Designing a nanobody against Vibrio TusB

The target is TusB from Vibrio, a small protein of the bacterial sulfur relay that modifies tRNA. The binder is a nanobody, a single antibody domain with three variable loops (CDR1 to CDR3).

Target sequence: MLHIVQTAQALSEVSDAYQEGDQVLLVEDSVYVSHAQHPMFTILKPMDVSVLKEDALARGIFNRVSPSLCVVDFAGFVELTATHPTSLTWN

Starting nanobody: EVQLVESGGGLVQAGGSLRLSCAASGFTSSIEFMYWYRQAPGKEREWVAAIDDGGLTAYADSVKGRFTISRDNSKNTVYLQMNSLKPEDTAVYYCNVLAFPSRRLALHYWGQGTQVTVSS

Computed backbone of the complex, before any changes:
Amino acid sequence: MLHIVQTAQALSEVSDAYQEGDQVLLVEDSVYVSHAQHPMFTILKPMDVSVLKEDALARGIFNRVSPSLCVVDFAGFVELTATHPTSLTWN
Amino acid sequence: EVQLVESGGGLVQAGGSLRLSCAASGFTSSIEFMYWYRQAPGKEREWVAAIDDGGLTAYADSVKGRFTISRDNSKNTVYLQMNSLKPEDTAVYYCNVLAFPSRRLALHYWGQGTQVTVSS
Repeated sequence: MLHIVQTAQALSEVSDAYQEGDQVLLVEDSVYVSHAQHPMFTILKPMDVSVLKEDALARGIFNRVSPSLCVVDFAGFVELTATHPTSLTWN
Repeated sequence: EVQLVESGGGLVQAGGSLRLSCAASGFTSSIEFMYWYRQAPGKEREWVAAIDDGGLTAYADSVKGRFTISRDNSKNTVYLQMNSLKPEDTAVYYCNVLAFPSRRLALHYWGQGTQVTVSS
């Protein structure tokens, strides 16, 4: 399953629902969590997490995205939606 | 009541071209993403190309530069122009849309497929 996460506040629910083989994509304001010094950054560690490049750039934080996270552009986002039979959006 | 109907498949010589079409009907809202997938005999179905409602496109590496996806939003129709076809492009080609049966859940809806056969 693909988890599309729009807010940092949703990440506790996402973590509870996350299963092996799932992927998480941070979009919109949740991209702020991708900074290693963010209070919620450690919640990402057990999950397979990617960050949408366009949203990180739009918020001026792309240079601060932790190198431990994958960065995907629009093409990578499309590939994620294509490879998973279902997706959930969290906000 | 949701239907995806592919057309344009057939037999073509290597190096040739085909244009696939897929008409989507029965959707109550605009379709955000439309896709082409393919499945060769004995292989898993693979993604080929995608287009969003604004015309942004993405392609699998194996088809970049040879295939072009496009859509007509007024007809809810997606197209795949396939050029420089190779025998390894032989597959059943499926139209697919990503739609929302509920506010949070997105599902892929599949067409029946159209056969493309590329002879050497």

The site lies toward the target's C-terminus. The binder's CDR1, CDR2 and framework cover the helix running from target F74 to A82, while CDR3 pairs with the strand from T86 to W90. Residues are numbered sequentially along each chain, without an antibody numbering scheme.

All structures and binding outcomes here are computer predictions, not measurements. Each trial makes substitutions in the best design so far, called the reference, and is compared with it.

Trial 1. H108→M replaces a CDR3 histidine that hydrogen-bonds to the backbone of target T81 and H84 and rests against P85. The variant ranks worse. It has no reliable binding pose, so its contacts cannot be read. Methionine lacks the ring nitrogens that made those bonds, a plausible reason for the loss.

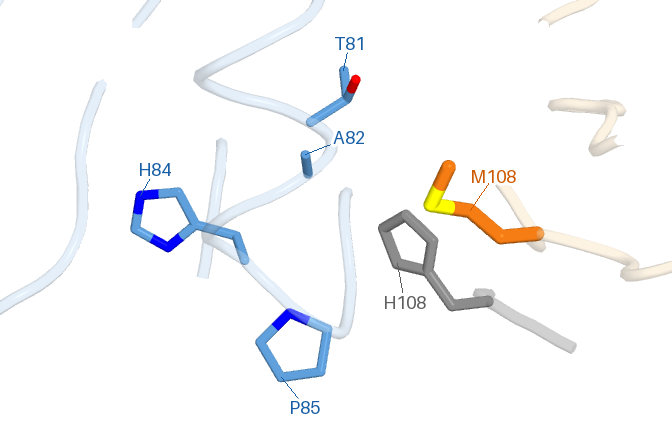
H108→M beside target T81, A82, H84 and P85, with the old side chain gray, the new one orange and target residues blue. Each close-up shows one of several predicted models, with close polar atoms joined by dashes; the text goes by what most predictions agree on, which may be fewer bonds.

Trial 2. F33→R + L105→D alters a CDR1 ring lying against target F74 and F77 and a CDR3 leucine touching target L88. Predicted affinity is lower, and the binder's placement becomes uncertain. Both substitutions bring charge to a nonpolar contact, where shedding water is costly, so either could be responsible.

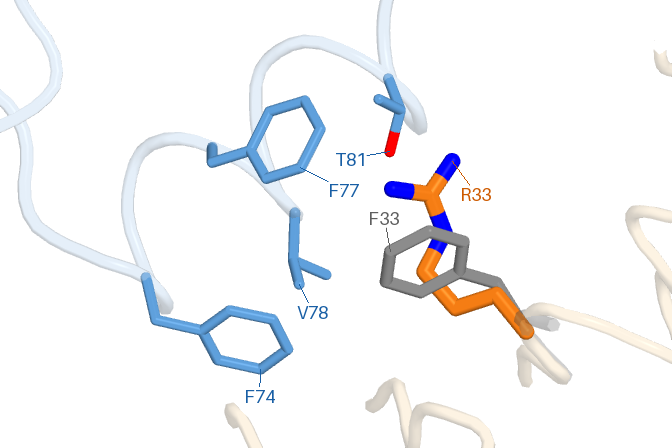
F33→R near target F74, F77, V78 and T81.

Trial 3. Y35→F + L56→P changes the CDR1 tyrosine that hydrogen-bonds to target T81 and the CDR2 leucine that touches target F74. The pair is predicted to be deleterious, and no dependable complex emerges. One substitution removes a hydroxyl and the other constrains the backbone, but their effects cannot be separated here.

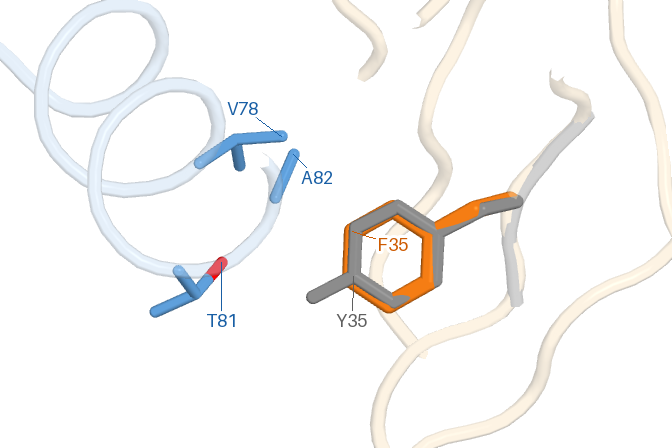
Y35→F near target V78, T81 and A82.

Trial 4. Y35→F is now made alone, keeping the ring but removing the hydroxyl that bonds to target T81. This variant is predicted to bind more weakly, again without a trustworthy pose. Since only an oxygen atom is lost, the hydrogen bond probably matters. The result also shows that L56→P was not needed for the previous decline.

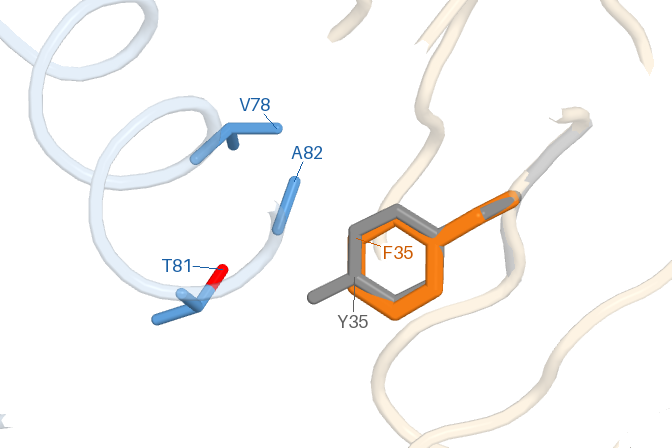
The single substitution Y35→F, with target V78, T81 and A82.

Trial 5. H108→W returns to the histidine that bonds to the backbone of target T81 and H84. It ranks worse, and the pose is unresolved. Tryptophan has a hydrogen-bond donor, but in a larger ring with different geometry. Together with methionine, this suggests that the position needs histidine's particular combination of size and polarity.

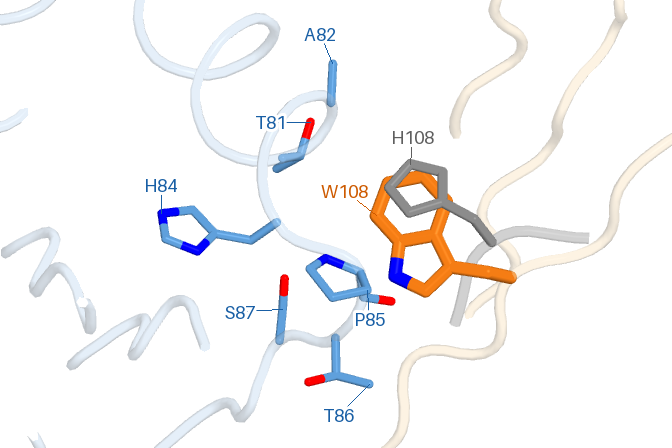
H108→W beside target T81, A82 and H84 through S87.

Trial 6. L56→R replaces the CDR2 leucine resting against target F74. Predicted affinity is far higher, and this variant becomes the reference. R56 still touches F74 and adds a salt bridge to target D55. Arginine seems suited to this boundary, since its hydrocarbon stem can cover a ring while its charged tip reaches an acid. Elsewhere, binder W47 now hydrogen-bonds to target E79, binder F100 meets target T89, and binder R104 forms a salt bridge with target E13. The gain may therefore reflect better seating of the whole nanobody.

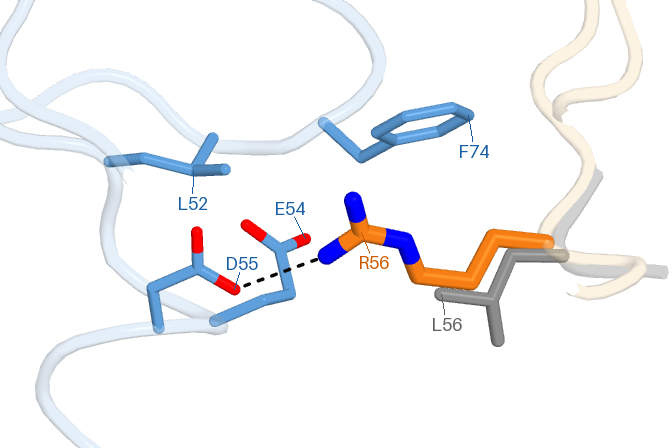
L56→R with target L52, E54, D55 and F74.

Trial 7. A106→Y enlarges a CDR3 residue whose backbone hydrogen-bonds to that of target S87. The substitution is predicted to be deleterious. Y106 keeps that bond and touches S87 and T89, but the binder loses the R56 bridge to D55, the W47 bond to E79 and the F100 contact with T89. The long, rigid ring may shift the binder, buying local contact at the expense of interactions elsewhere.

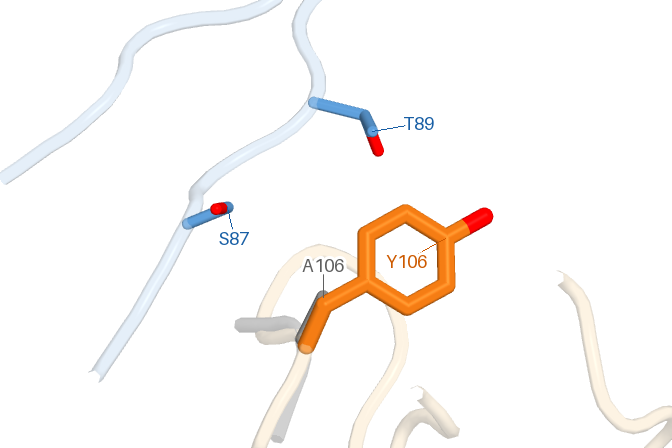
A106→Y beside target S87 and T89.

Trial 8. Y35→L + R56→K changes the tyrosine that touches target V78 and bonds to T81, along with the arginine spanning target F74 and D55. The variant ranks far worse and has no credible pose. Leucine cannot make the hydrogen bond, consistent with trial 4. Lysine retains the charge but lacks arginine's reach and flat tip, although its share of the loss is unknown.

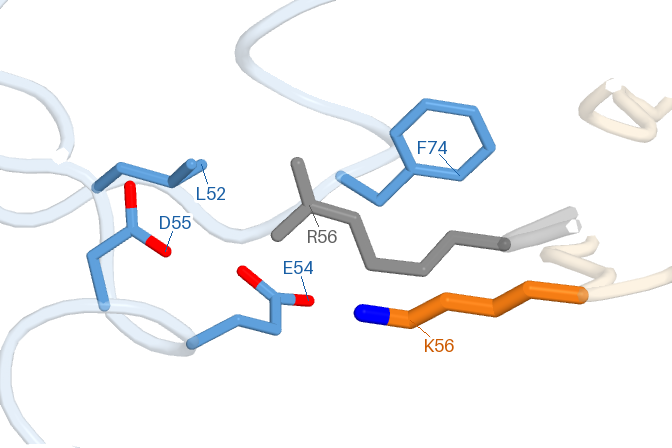
R56→K near target L52, E54, D55 and F74.

Trial 9. F100→W enlarges the CDR3 ring that lies against target T89. Binding is predicted to weaken. Despite its size, W100 only grazes T89, and the bridge from binder R56 to target D55 disappears. A new bond from framework Y37 to the backbone of target A82 apparently does not compensate. The broader ring probably fits this spot poorly.

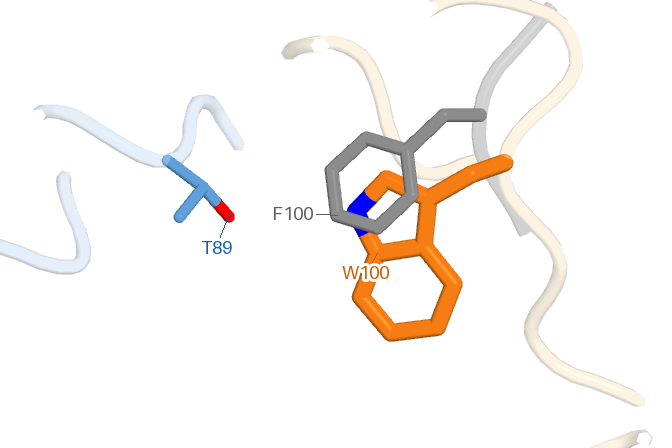
F100→W next to target T89.

Trial 10. R104→N shortens a CDR3 residue that forms a salt bridge with target E13, touches T89 and W90, and bonds backbone to backbone with T89. Predicted affinity is lower. N104 keeps only the backbone bond, and binder R56, F100 and L105 lose contacts with D55, T89 and T86, respectively. Asparagine, short and neutral, presumably cannot anchor the loop as arginine does.

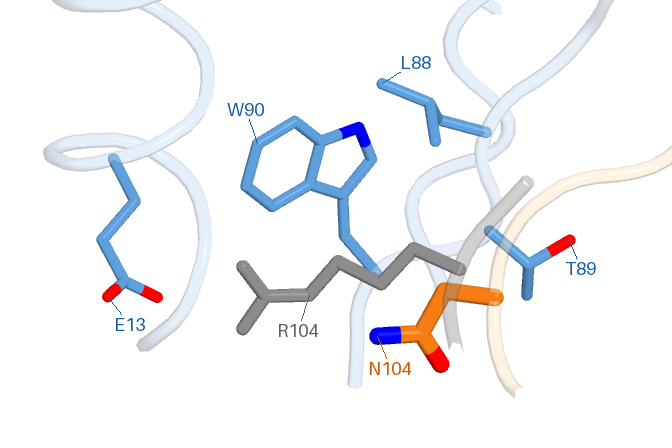
R104→N with target E13, L88, T89 and W90.

Trial 11. F100→Y + A106→L alters two CDR3 residues along the target strand, the ring touching T89 and the alanine paired with S87. The combination ranks better and becomes the reference. Y100 stays against T89 and adds a hydrogen bond to it, while L106 keeps the backbone bond and gains side-chain contact with S87. Leucine may fill this space with less disturbance than tyrosine did, but neither substitution can be credited separately.

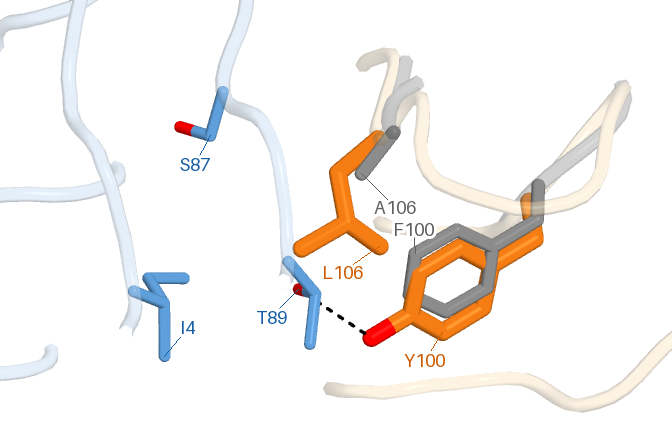
F100→Y + A106→L near target I4, S87 and T89.

Trial 12. P101→V replaces a CDR3 proline that has no persistent contact with the target. The change is predicted to be beneficial and is carried forward. V101 makes no lasting contact either, so the contacts do not explain the gain. Releasing proline's backbone constraint might help the loop settle.

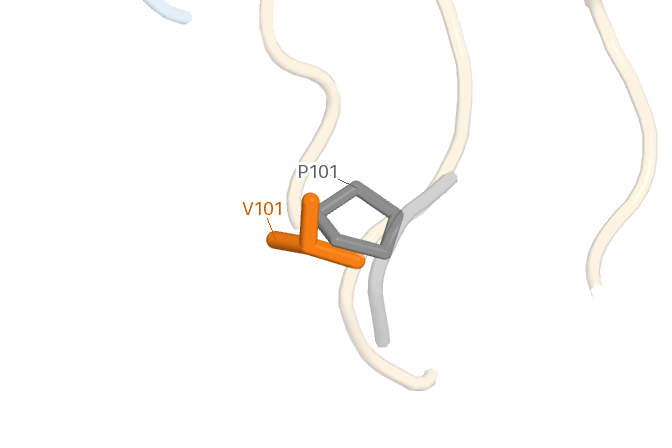
P101→V, with no target residue near enough to be shown.

Trial 13. E32→Y replaces a CDR1 glutamate that makes no regular contact with the target. The variant is predicted to bind more tightly and becomes the reference. Y32 lies against target I4, F77 and T89, linking the helix and strand parts of the site. Binder F33 also gains contact with V78, L106 reaches T89, and H108 recovers its bond to the H84 backbone. A neutral ring probably suits this largely nonpolar patch better than a carboxylate.

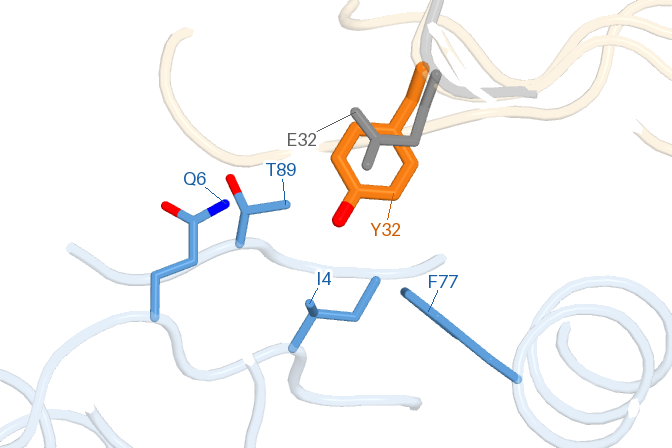
E32→Y among target I4, Q6, F77 and T89.

Trial 14. A58→I + R104→N changes a CDR2 alanine nestled against target F74, A75 and V78, and the arginine that engages target E13, T89 and W90. Predicted affinity is much lower. I58 touches the same residues as alanine, while N104 retains only the backbone pairing with T89, and binder H108 loses its bond to H84. Trial 10 makes R104→N a likely contributor. Isoleucine may add crowding, but it is not tested alone.

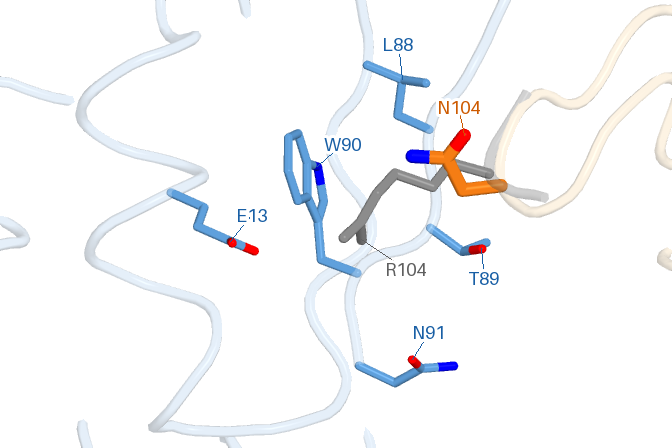
R104→N with target E13, L88, T89, W90 and N91.

Trial 15. Y100→N replaces the tyrosine that both touches and hydrogen-bonds to target T89. The variant ranks worse. N100 scarcely reaches T89, although binder R104 makes additional contact there. Polarity alone seems insufficient when the side chain is too short to span the gap.

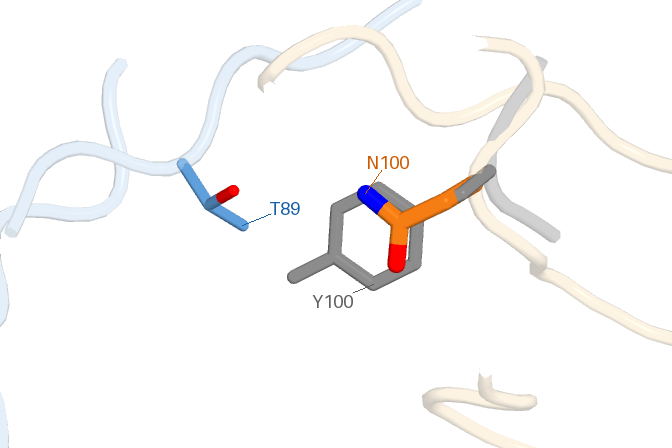
Y100→N next to target T89.

Trial 16. Y32→R + D52→Y changes the ring covering target I4, F77 and T89, and a CDR2 aspartate touching target F74. The pair is predicted to bind more weakly. R32 gives up that patch and merely brushes target Q6, while Y52 contacts both F74 and F77. Binder L106 also loses contact with T89. Uncovering the patch is a plausible cause, though the two effects are not isolated.

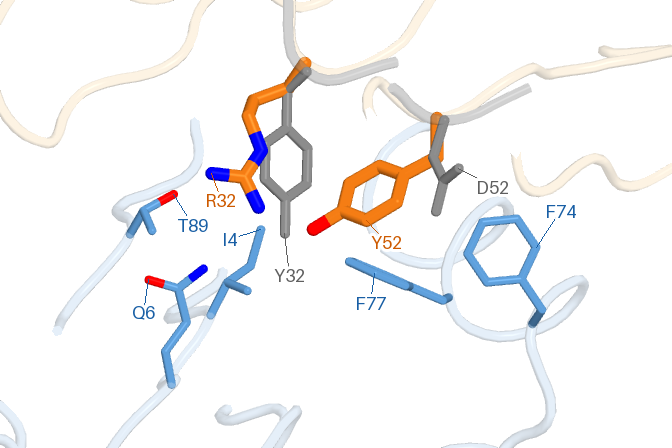
Y32→R + D52→Y near target I4, Q6, F74, F77 and T89.

Trial 17. Y100→R again replaces the tyrosine that lies against target T89 and bonds to it. The substitution is predicted to be roughly neutral, and the reference is kept. R100 preserves a hydrogen bond to T89 without the ring's close fit. Binder R104 gains contact with T89, while H108 loses its bond to H84. Unlike asparagine, arginine is long enough to reach, which may explain why it is tolerated.

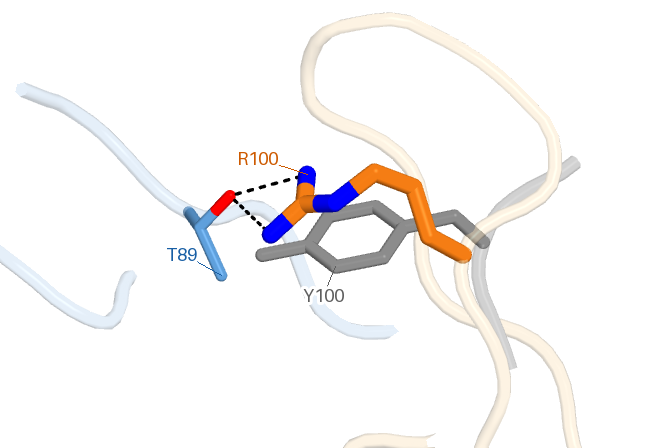
Y100→R next to target T89.

The best design overall is the reference from trial 13, carrying E32→Y + L56→R + F100→Y + P101→V + A106→L. It ranks far better than the starting nanobody, and its interface is modelled with confidence.

Final nanobody: EVQLVESGGGLVQAGGSLRLSCAASGFTSSIYFMYWYRQAPGKEREWVAAIDDGGRTAYADSVKGRFTISRDNSKNTVYLQMNSLKPEDTAVYYCNVLAYVSRRLLLHYWGQGTQVTVSS

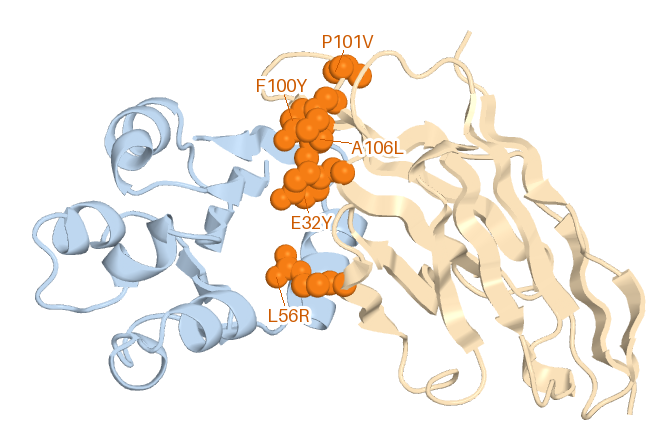
The final complex, with TusB pale blue, the nanobody pale orange and the substituted side chains as orange spheres.

Against this target, the predictions favor a nonpolar center bordered by well-placed polar groups. Binder Y32 and F33 supply rings to cover target I4, F74, F77 and V78, with W47, A50 and A58 also lying along the helix. The hydroxyl of binder Y35 and the ring of H108 secure the helix's end at target T81 and H84. Arginines at binder positions 56 and 104 reach the outlying acids, target D55 and E13.

Along the target strand, the modelled binder pairs its CDR3 backbone with S87 and T89 and covers the surface with leucines 105 to 107. Position 100 does best with a long hydrogen-bonding side chain, tyrosine or arginine, and valine is preferred to proline at 101. The predictions discourage removing the Y35 hydroxyl, replacing H108, shortening R104 or Y100, and introducing tryptophan at 100 or tyrosine at 106. Charge at positions 32, 33 and 105 also appears unfavorable, although the evidence for 33 and 105 comes only from a paired substitution.